Interviewer: The target is a DUF695 domain-containing protein from Cerasicoccus, possibly a single domain of it: MSRPSPTKRTARFPEPVPARREGEMDGLPTVMIVNTALKGYAEADEFPYHVRIAVGYQSNDALLGLPTPKEIRTLESLEDSVLAAVRKAGTGHYIGNTSWNGVREYNFYVDEPEAVDARLEKLAEQQHRPIQYEIQEDPDWERVTFFFDYDQ

The starting design is a 77-residue minibinder: MRAVRTRSRGNGEFPEEFNKALIPQWVGGALELIDERLERGEIDREEYERLVAEAERLARESADAWEFLRRLRELLR

Structure prediction before any mutation:
Amino acid sequence: MSRPSPTKRTARFPEPVPARREGEMDGLPTVMIVNTALKGYAEADEFPYHVRIAVGYQSNDALLGLPTPKEIRTLESLEDSVLAAVRKAGTGHYIGNTSWNGVREYNFYVDEPEAVDARLEKLAEQQHRPIQYEIQEDPDWERVTFFFDYDQ
Amino acid sequence: MRAVRTRSRGNGEFPEEFNKALIPQWVGGALELIDERLERGEIDREEYERLVAEAERLARESADAWEFLRRLRELLR
């Protein structure tokens, strides 16, 4: 009896391959986490709505604009809440996040923008830290190409 | 050191309300850093009081959060 072949669903939701990259912008360090399995993703038009979620740190290294060790632990719980809010609203892909100058940004592509908007509005109202989000149509995934320009 | 250039995000700007809300959060972090310097003996009580007053003044006077952090870096150098 032969094993089942991989399905088209597996290719649509590939196993995540996270990578960490460090860089600099305007003289300050940046840190980026990206799911590299999504580079060149063939079905981008099925998830045409870019979601950008910016959160301000409550505690950061004032000289570097990066989170303190204490803040990193706090952000883990918040990150779980952000991911849950987007995933409960619809189907999508988590591209990755960036950290720079006191702000972390999460990037997703989703199929149900109105449901995501409603969930993120609720999340933002419940948090005591600054949260801003933006949802825009981007079927070519052009807003996140920078996550994948890492071989330079 | 190799630099990784992160792409600017469209207009790249946050709404004024979000930007202004960052300053109160970051004043707290600045005060924690100054507290730690006192605890480690790197500054005395007089210098501690001066740095706290200056950090709070910068929070009130800065036009936006990025200006606040820039000036704070100069203060804490």
């Amino acid at each position: 009896m032969s094993r089942p072949s991989p399905t088209k669903r597996t290719a649509r939701f590939p196993e995540p391959v996270p990578a960490r990259r460090e860089g600099e912008m305007d003289g300050l360090p940046t840190v980026m986490i990206v799911n590299t399995a999504l580079k060149g993703y063939a079905e981008a038009d099925e998830f045409p709505y870019h979601v950008r979620i910016a959160v301000g740190y409550q505690s950061n290294d004032a000289l570097l604009g990066l989170p303190t060790p204490k803040e990193i632990r706090t952000l883990e719980s918040l990150e779980d809440s952000v991911l849950a809010a987007v995933r409960k609203a619809g189907t999508g892909h988590y591209i990755g996040n960036t950290s720079w100058n006191g702000v972390r940004e999460y990037n997703f592509y989703v199929d149900e923008p109105e449901a995501v908007d409603a969930r993120l509005e609720k999340l933002a109202e419940q948090q005591h830290r600054p949260i801003q989000y933006e949802i825009q149509e981007d079927p070519d995934w052009e807003r996140v190409t920078f996550f994948f320009d890492y071989d330079q | 050191m190799r630099a990784v250039r992160t792409r600017s995000r469209g207009n790249g700007e946050f709404p004024e309300e979000f930007n202004k809300a960052l300053i109160p959060q970051w004043v707290g972090g600045a005060l924690e850093l100054i507290d730690e310097r006192l605890e480690r003996g790197e500054i005395d009580r007089e210098e501690y009081e001066r740095l706290v007053a200056e950090a709070e003044r910068l929070a009130r006077e800065s036009a936006d959060a990025w200006e606040f952090l820039r000036r704070l870096r100069e203060l804490l150098r």

All structures and binding outcomes here are computed predictions, not laboratory measurements.

The first variant is L33A, in the binder's first helix. What does Leu33 touch, and what does the mutation do?

Designer: The model cannot place the starting design reliably, so Leu33 has no partner I can name. With alanine, computed binding is essentially unchanged. The placement is still uncertain, and the starting design remains the parent sequence.

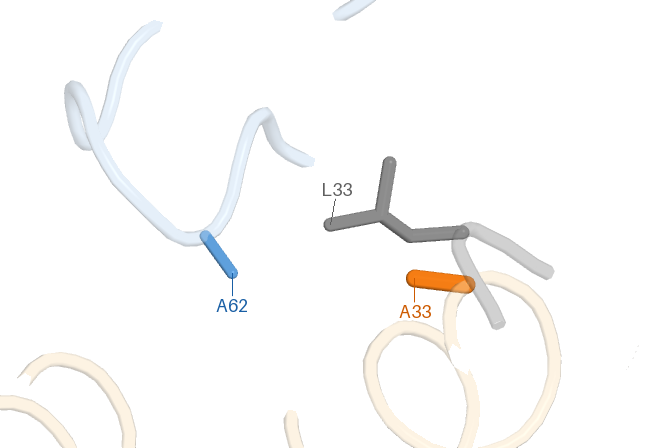
L33A is shown near target Ala62, with the old side chain gray, the new one orange and target residues blue. In every panel, a dashed line is a polar contact in that particular model; the text goes by what most predictions agree on, which may be fewer bonds.

Interviewer: What about W26T, in the same helix?

Designer: Trp26's contacts are likewise unknown. The variant underperforms in silico and is dropped. Threonine offers much less surface than tryptophan and suits helices less well, and either could matter.

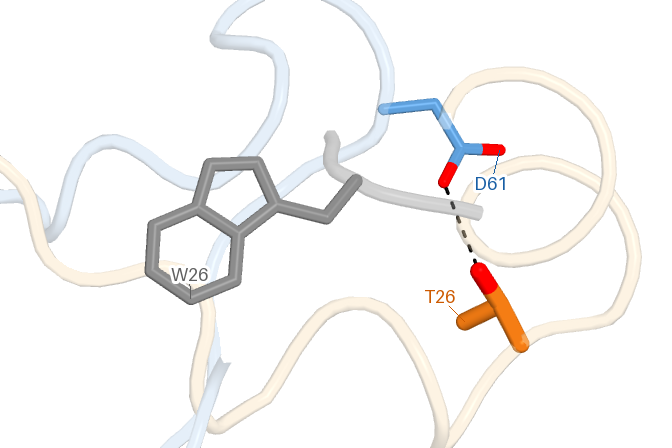
W26T is shown with target Asp61, the old binder overlaid on the new pose.

Interviewer: And F18K/L22F, about a helical turn apart?

Designer: Neither Phe18 nor Leu22 has an identifiable partner yet. By the model, this variant is less likely to bind. It adds charge at one hydrophobic position and bulk at the other, and I cannot separate those effects.

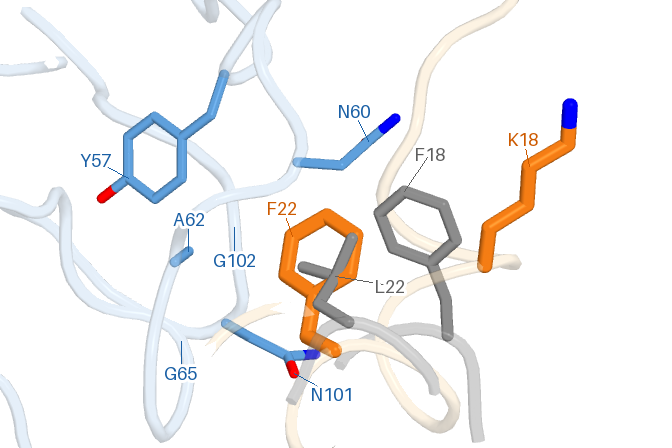
F18K/L22F is shown in an overlay with target residues including Tyr57, Asn60, Ala62 and Asn101.

Interviewer: How does E32T fare?

Designer: Glu32 is in the first helix, with no dependable contacts. Computed binding holds about level. Removing this negative charge does not settle the binder onto a site, and the parent sequence stays.

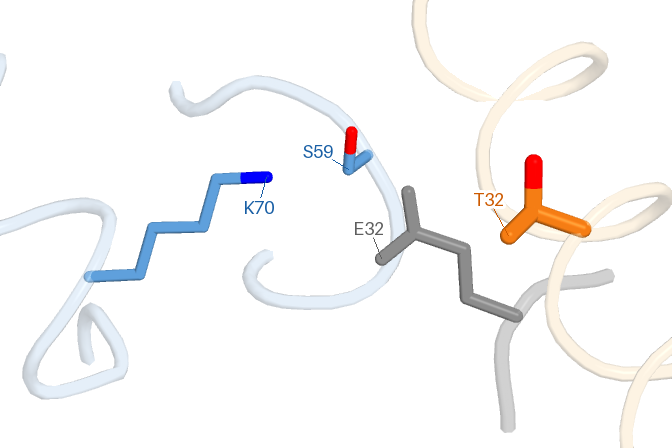
E32T is shown with target Ser59 and Lys70.

Interviewer: What happens with R2Q?

Designer: Arg2 lies in the binder's N-terminal loop, its partners undetermined. The variant performs much like the parent sequence in silico, so this positive charge seems to matter little. We keep arginine.

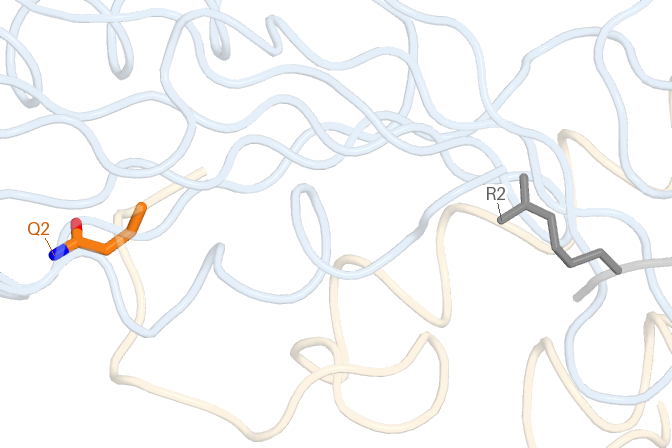
R2Q is shown in an overlay, with no target residue close enough to draw.

Interviewer: And F18Q on its own?

Designer: I still cannot say what Phe18 touches. Computed binding goes down. Since this is a single mutation, it suggests that the aromatic ring supplies something a polar amide cannot, although the uncertain placement hides what that is.

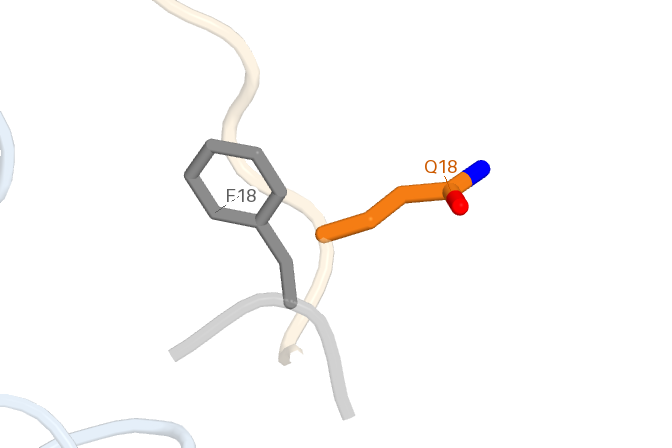
F18Q is shown in an overlay, with no target residue within drawing range.

Interviewer: What does A21K/L69F do?

Designer: Ala21 is in the first helix and Leu69 in the third, both without assignable contacts. The pair underperforms in silico. Both side chains grow, so crowding is conceivable, but there is no trustworthy complex to check that against.

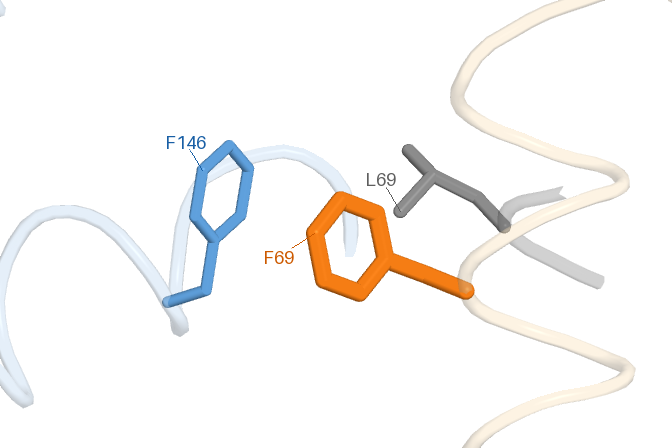
The L69F mutation is shown in an overlay with target Phe146.

Interviewer: How about R73Y, further along the third helix?

Designer: Arg73's partners are unresolved too. The model rates the tyrosine variant less likely to bind. A flexible, charged hydrogen-bond donor gives way to a stiff ring, though no contacts tell us which property is missed.

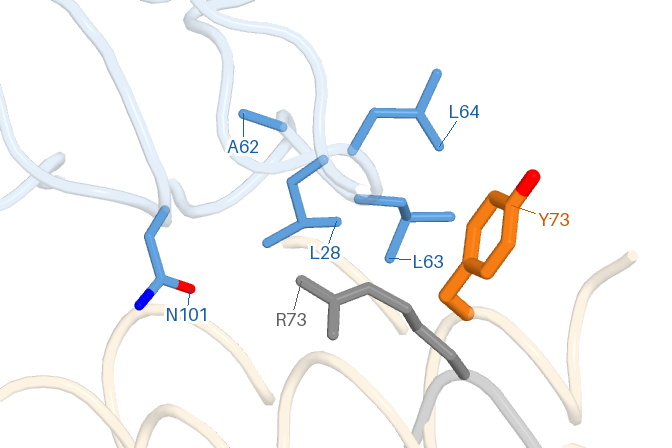
R73Y is shown with target Leu28, Ala62, Leu63, Leu64 and Asn101.

Interviewer: And A21G/W26M?

Designer: For Ala21 and Trp26 there is still no contact to report. Computed binding falls, so the starting design is retained. Glycine can loosen a helix, and methionine, like threonine earlier, lacks tryptophan's broad ring. Either mutation could be responsible.

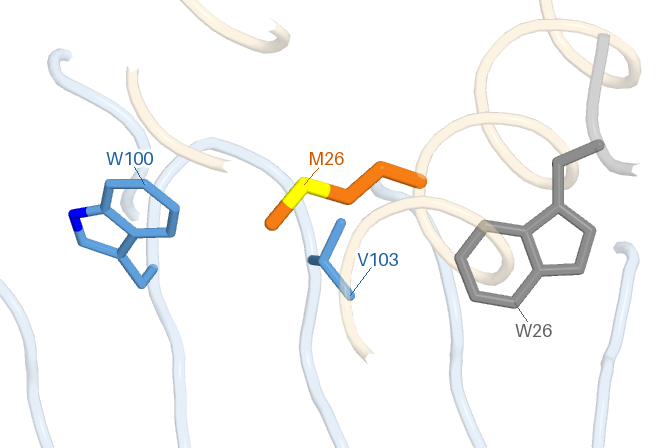
The W26M mutation is shown in an overlay with target Trp100 and Val103.

Interviewer: What comes of F14Y?

Designer: Phe14 sits in the loop before the first helix, with no established partner. This variant outperforms the starting design in silico and becomes the parent sequence. The model now places the binder with confidence: Tyr14 rests against target Ala54 and hydrogen-bonds to target Glu105, both in strands. Tyrosine keeps the ring and adds a hydroxyl, which probably helps fix the loop where a nonpolar patch meets an acidic side chain.

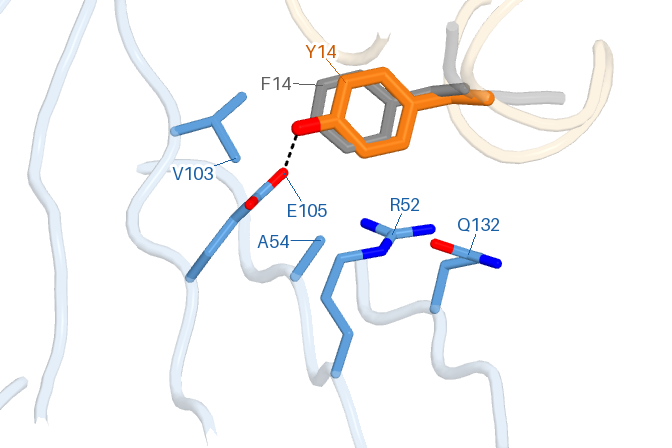
F14Y is shown with target Arg52, Ala54, Val103, Glu105 and Gln132.

Interviewer: On that background, what does R2V do?

Designer: Arg2 makes no consistent contact with the target. Computed binding hardly moves, and the mutation is not kept. The binder sits somewhat differently, but valine finds no lasting partner either. Together with R2Q, this suggests a tolerant position.

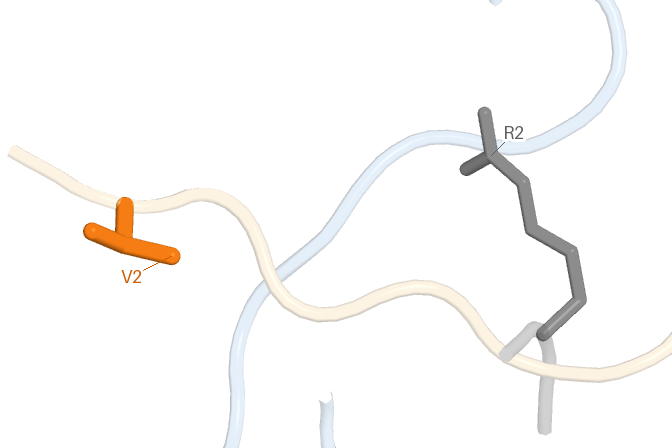
R2V is shown in an overlay, with no target residue near enough to appear.

Interviewer: What about F18L/Q25H?

Designer: Binder Phe18 lies across target Ala54, Val55, Val103, Pro130, Ile131 and Gln132, while binder Gln25 leans on target Gln58 and Pro130. The variant underperforms in silico, and its placement becomes uncertain. Leucine may cover that largely nonpolar patch less fully than a flat ring, which would fit F18Q, but histidine at 25 could also contribute.

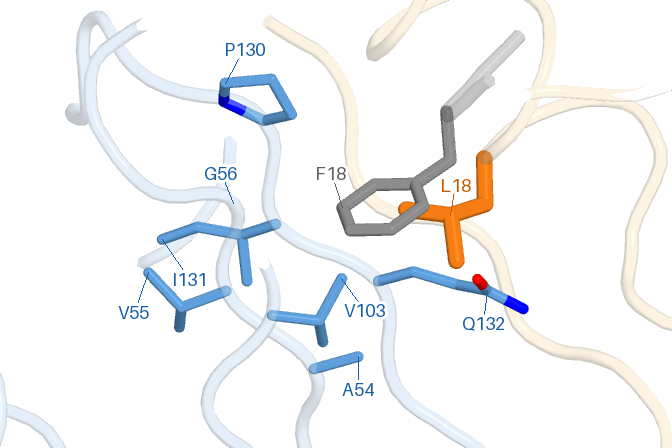
The F18L mutation is shown with target residues including Ala54, Val55, Val103, Pro130 and Ile131.

Interviewer: And G29L, in the first helix?

Designer: Gly29 just grazes target Ser59 and Asn60. Computed binding drops sharply, and the model no longer finds a dependable arrangement. The helix probably passes so close to the target here that a leucine has no room. A residue can make little contact and still matter by being small.

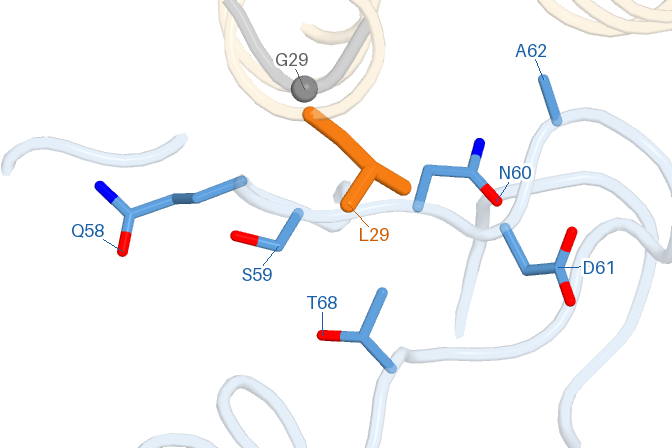
G29L is overlaid on the earlier design's pose, with target residues including Ser59, Asn60 and Asp61.

Interviewer: How does F18M/L22F compare with the parent sequence?

Designer: Phe18 covers the patch around target Ala54 and Ile131, and Leu22 meets target Pro130. This variant is far less likely to bind, by the model, and has no reliable placement. Methionine may fill the patch poorly, or phenylalanine may crowd position 22. L22F only ever appears alongside a change at 18, so its own effect is unknown. The F14Y design remains the parent sequence.

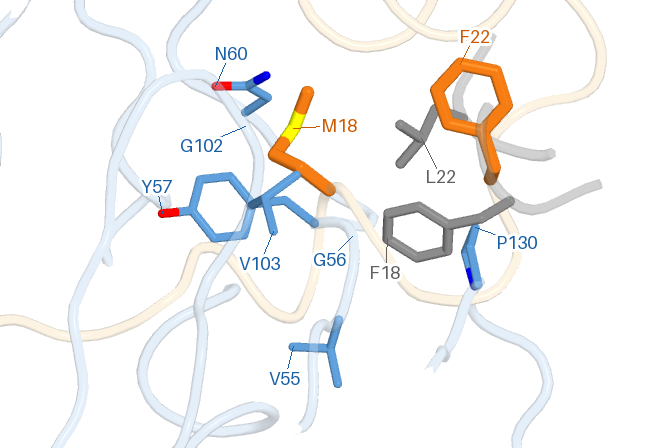
F18M/L22F is overlaid on the earlier design's pose, with target residues including Val55, Tyr57, Val103 and Pro130.

Interviewer: What happens with P15S/W66Q?

Designer: Pro15, in the binder's loop, touches target Gln132. Trp66, in the third helix, lies against target Asn101 and Val103. Computed binding goes up, and both mutations are carried forward.

Ser15 hydrogen-bonds to Gln132 through both backbone and side chain, while Gln66 has no persistent partner. The binder repositions: its Tyr14 gains contact with target Gln132, its Trp26 reaches target Gly65 and Asn101, and its Leu69 loses Asn101. Serine offers a hydroxyl and a backbone NH that proline lacks, which plausibly suits the glutamine. Removing the bulky Trp66 might also let the binder settle, so neither mutation gets sole credit.

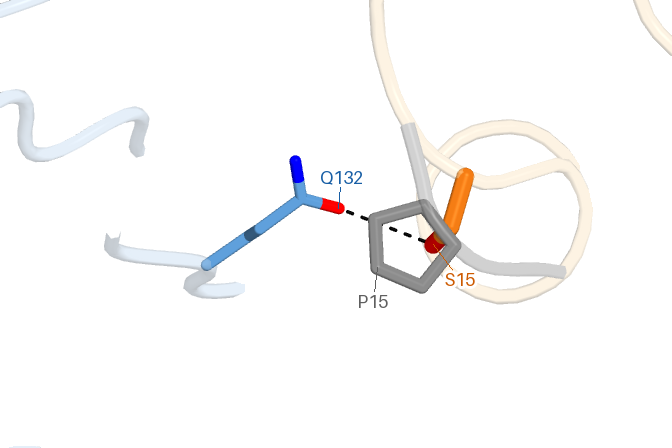
The P15S mutation is shown with target Gln132.

Interviewer: And P24L/R70V?

Designer: Neither Pro24 in the first helix nor Arg70 in the third keeps up any contact with the target. The variant outperforms the parent sequence in silico by a wide margin, and both mutations stay.

Leu24 also stays clear of the target, and Val70 only brushes target Leu28 and Asn101. The larger changes come elsewhere as the binder moves. Its Gln25 and Trp26 now hydrogen-bond to the backbone of target Tyr57, and Gln25's backbone bonds to target Ser59. Trp26 gives up target Asn60 and Gly65, and Phe18 gives up Val103. Replacing a proline may regularize the helix just before Gln25 and Trp26, and valine may fit more easily than arginine. Both are inferences, since neither mutation appears alone.

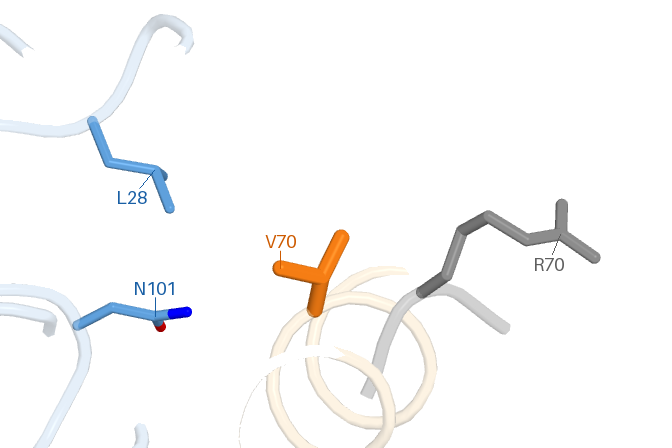
The R70V mutation is shown with target Leu28 and Asn101.

Interviewer: Which design is best overall?

Designer: That last one, carrying F14Y/P15S/P24L/W66Q/R70V. It far outperforms the starting design in silico, and its interface is predicted with confidence.

Its sequence is: MRAVRTRSRGNGEYSEEFNKALILQWVGGALELIDERLERGEIDREEYERLVAEAERLARESADAQEFLVRLRELLR

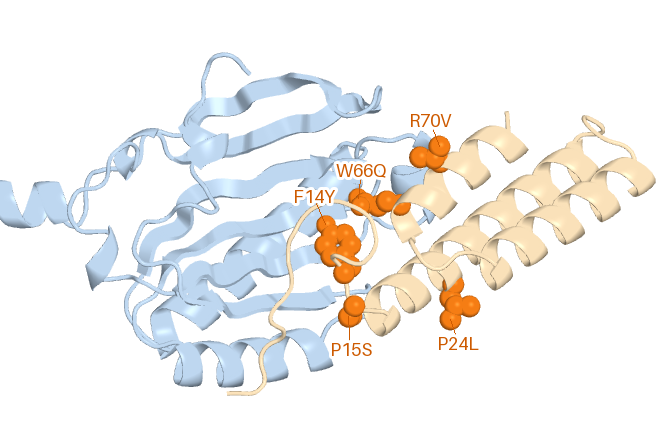
The final complex is shown with the target pale blue, the binder pale orange and side chains that differ from the start as orange spheres.

Interviewer: So what does this target want from a binder?

Designer: The predictions favor aromatic rings on its strands, with hydrogen bonds alongside. Binder position 14 suits tyrosine, which covers target Ala54 and Val103 and bonds to Glu105. Position 18 suits phenylalanine, spread over target Ala54, Val55, Pro130, Ile131 and Gln132. Between them, a small polar Ser15 pairs with Gln132.

Along the first helix, Ala21, Leu22 and Gln25 gather around target Pro130. Gln25 and Trp26 both bond to the backbone of target Tyr57, and the tryptophan also covers Ser59, Ala62 and Gly102. That favors a hydrogen-bonding side chain at 25 and a large ring with a donor at 26.

The third helix mixes polar and nonpolar contacts. In the final model, Gln66 bonds to the backbone of target Trp100 and Asn101, and Arg73 bonds to target Asn101 and the backbone of Ala62. Binder Leu69 meets Ala62 and Asn101, while Leu72 and Leu76 lie against target Leu63. At the binder's N-terminus, Met1 touches target Pro113, and Ala3 and Arg5 touch Ile135, though these three positions are untested.

The predictions argue against replacing Phe18 or Trp26, putting tyrosine at 73, or adding bulk at Gly29. More tentatively, because the evidence comes from paired mutations, they favor avoiding proline at 15 and 24 and choosing side chains smaller than tryptophan at 66 and arginine at 70.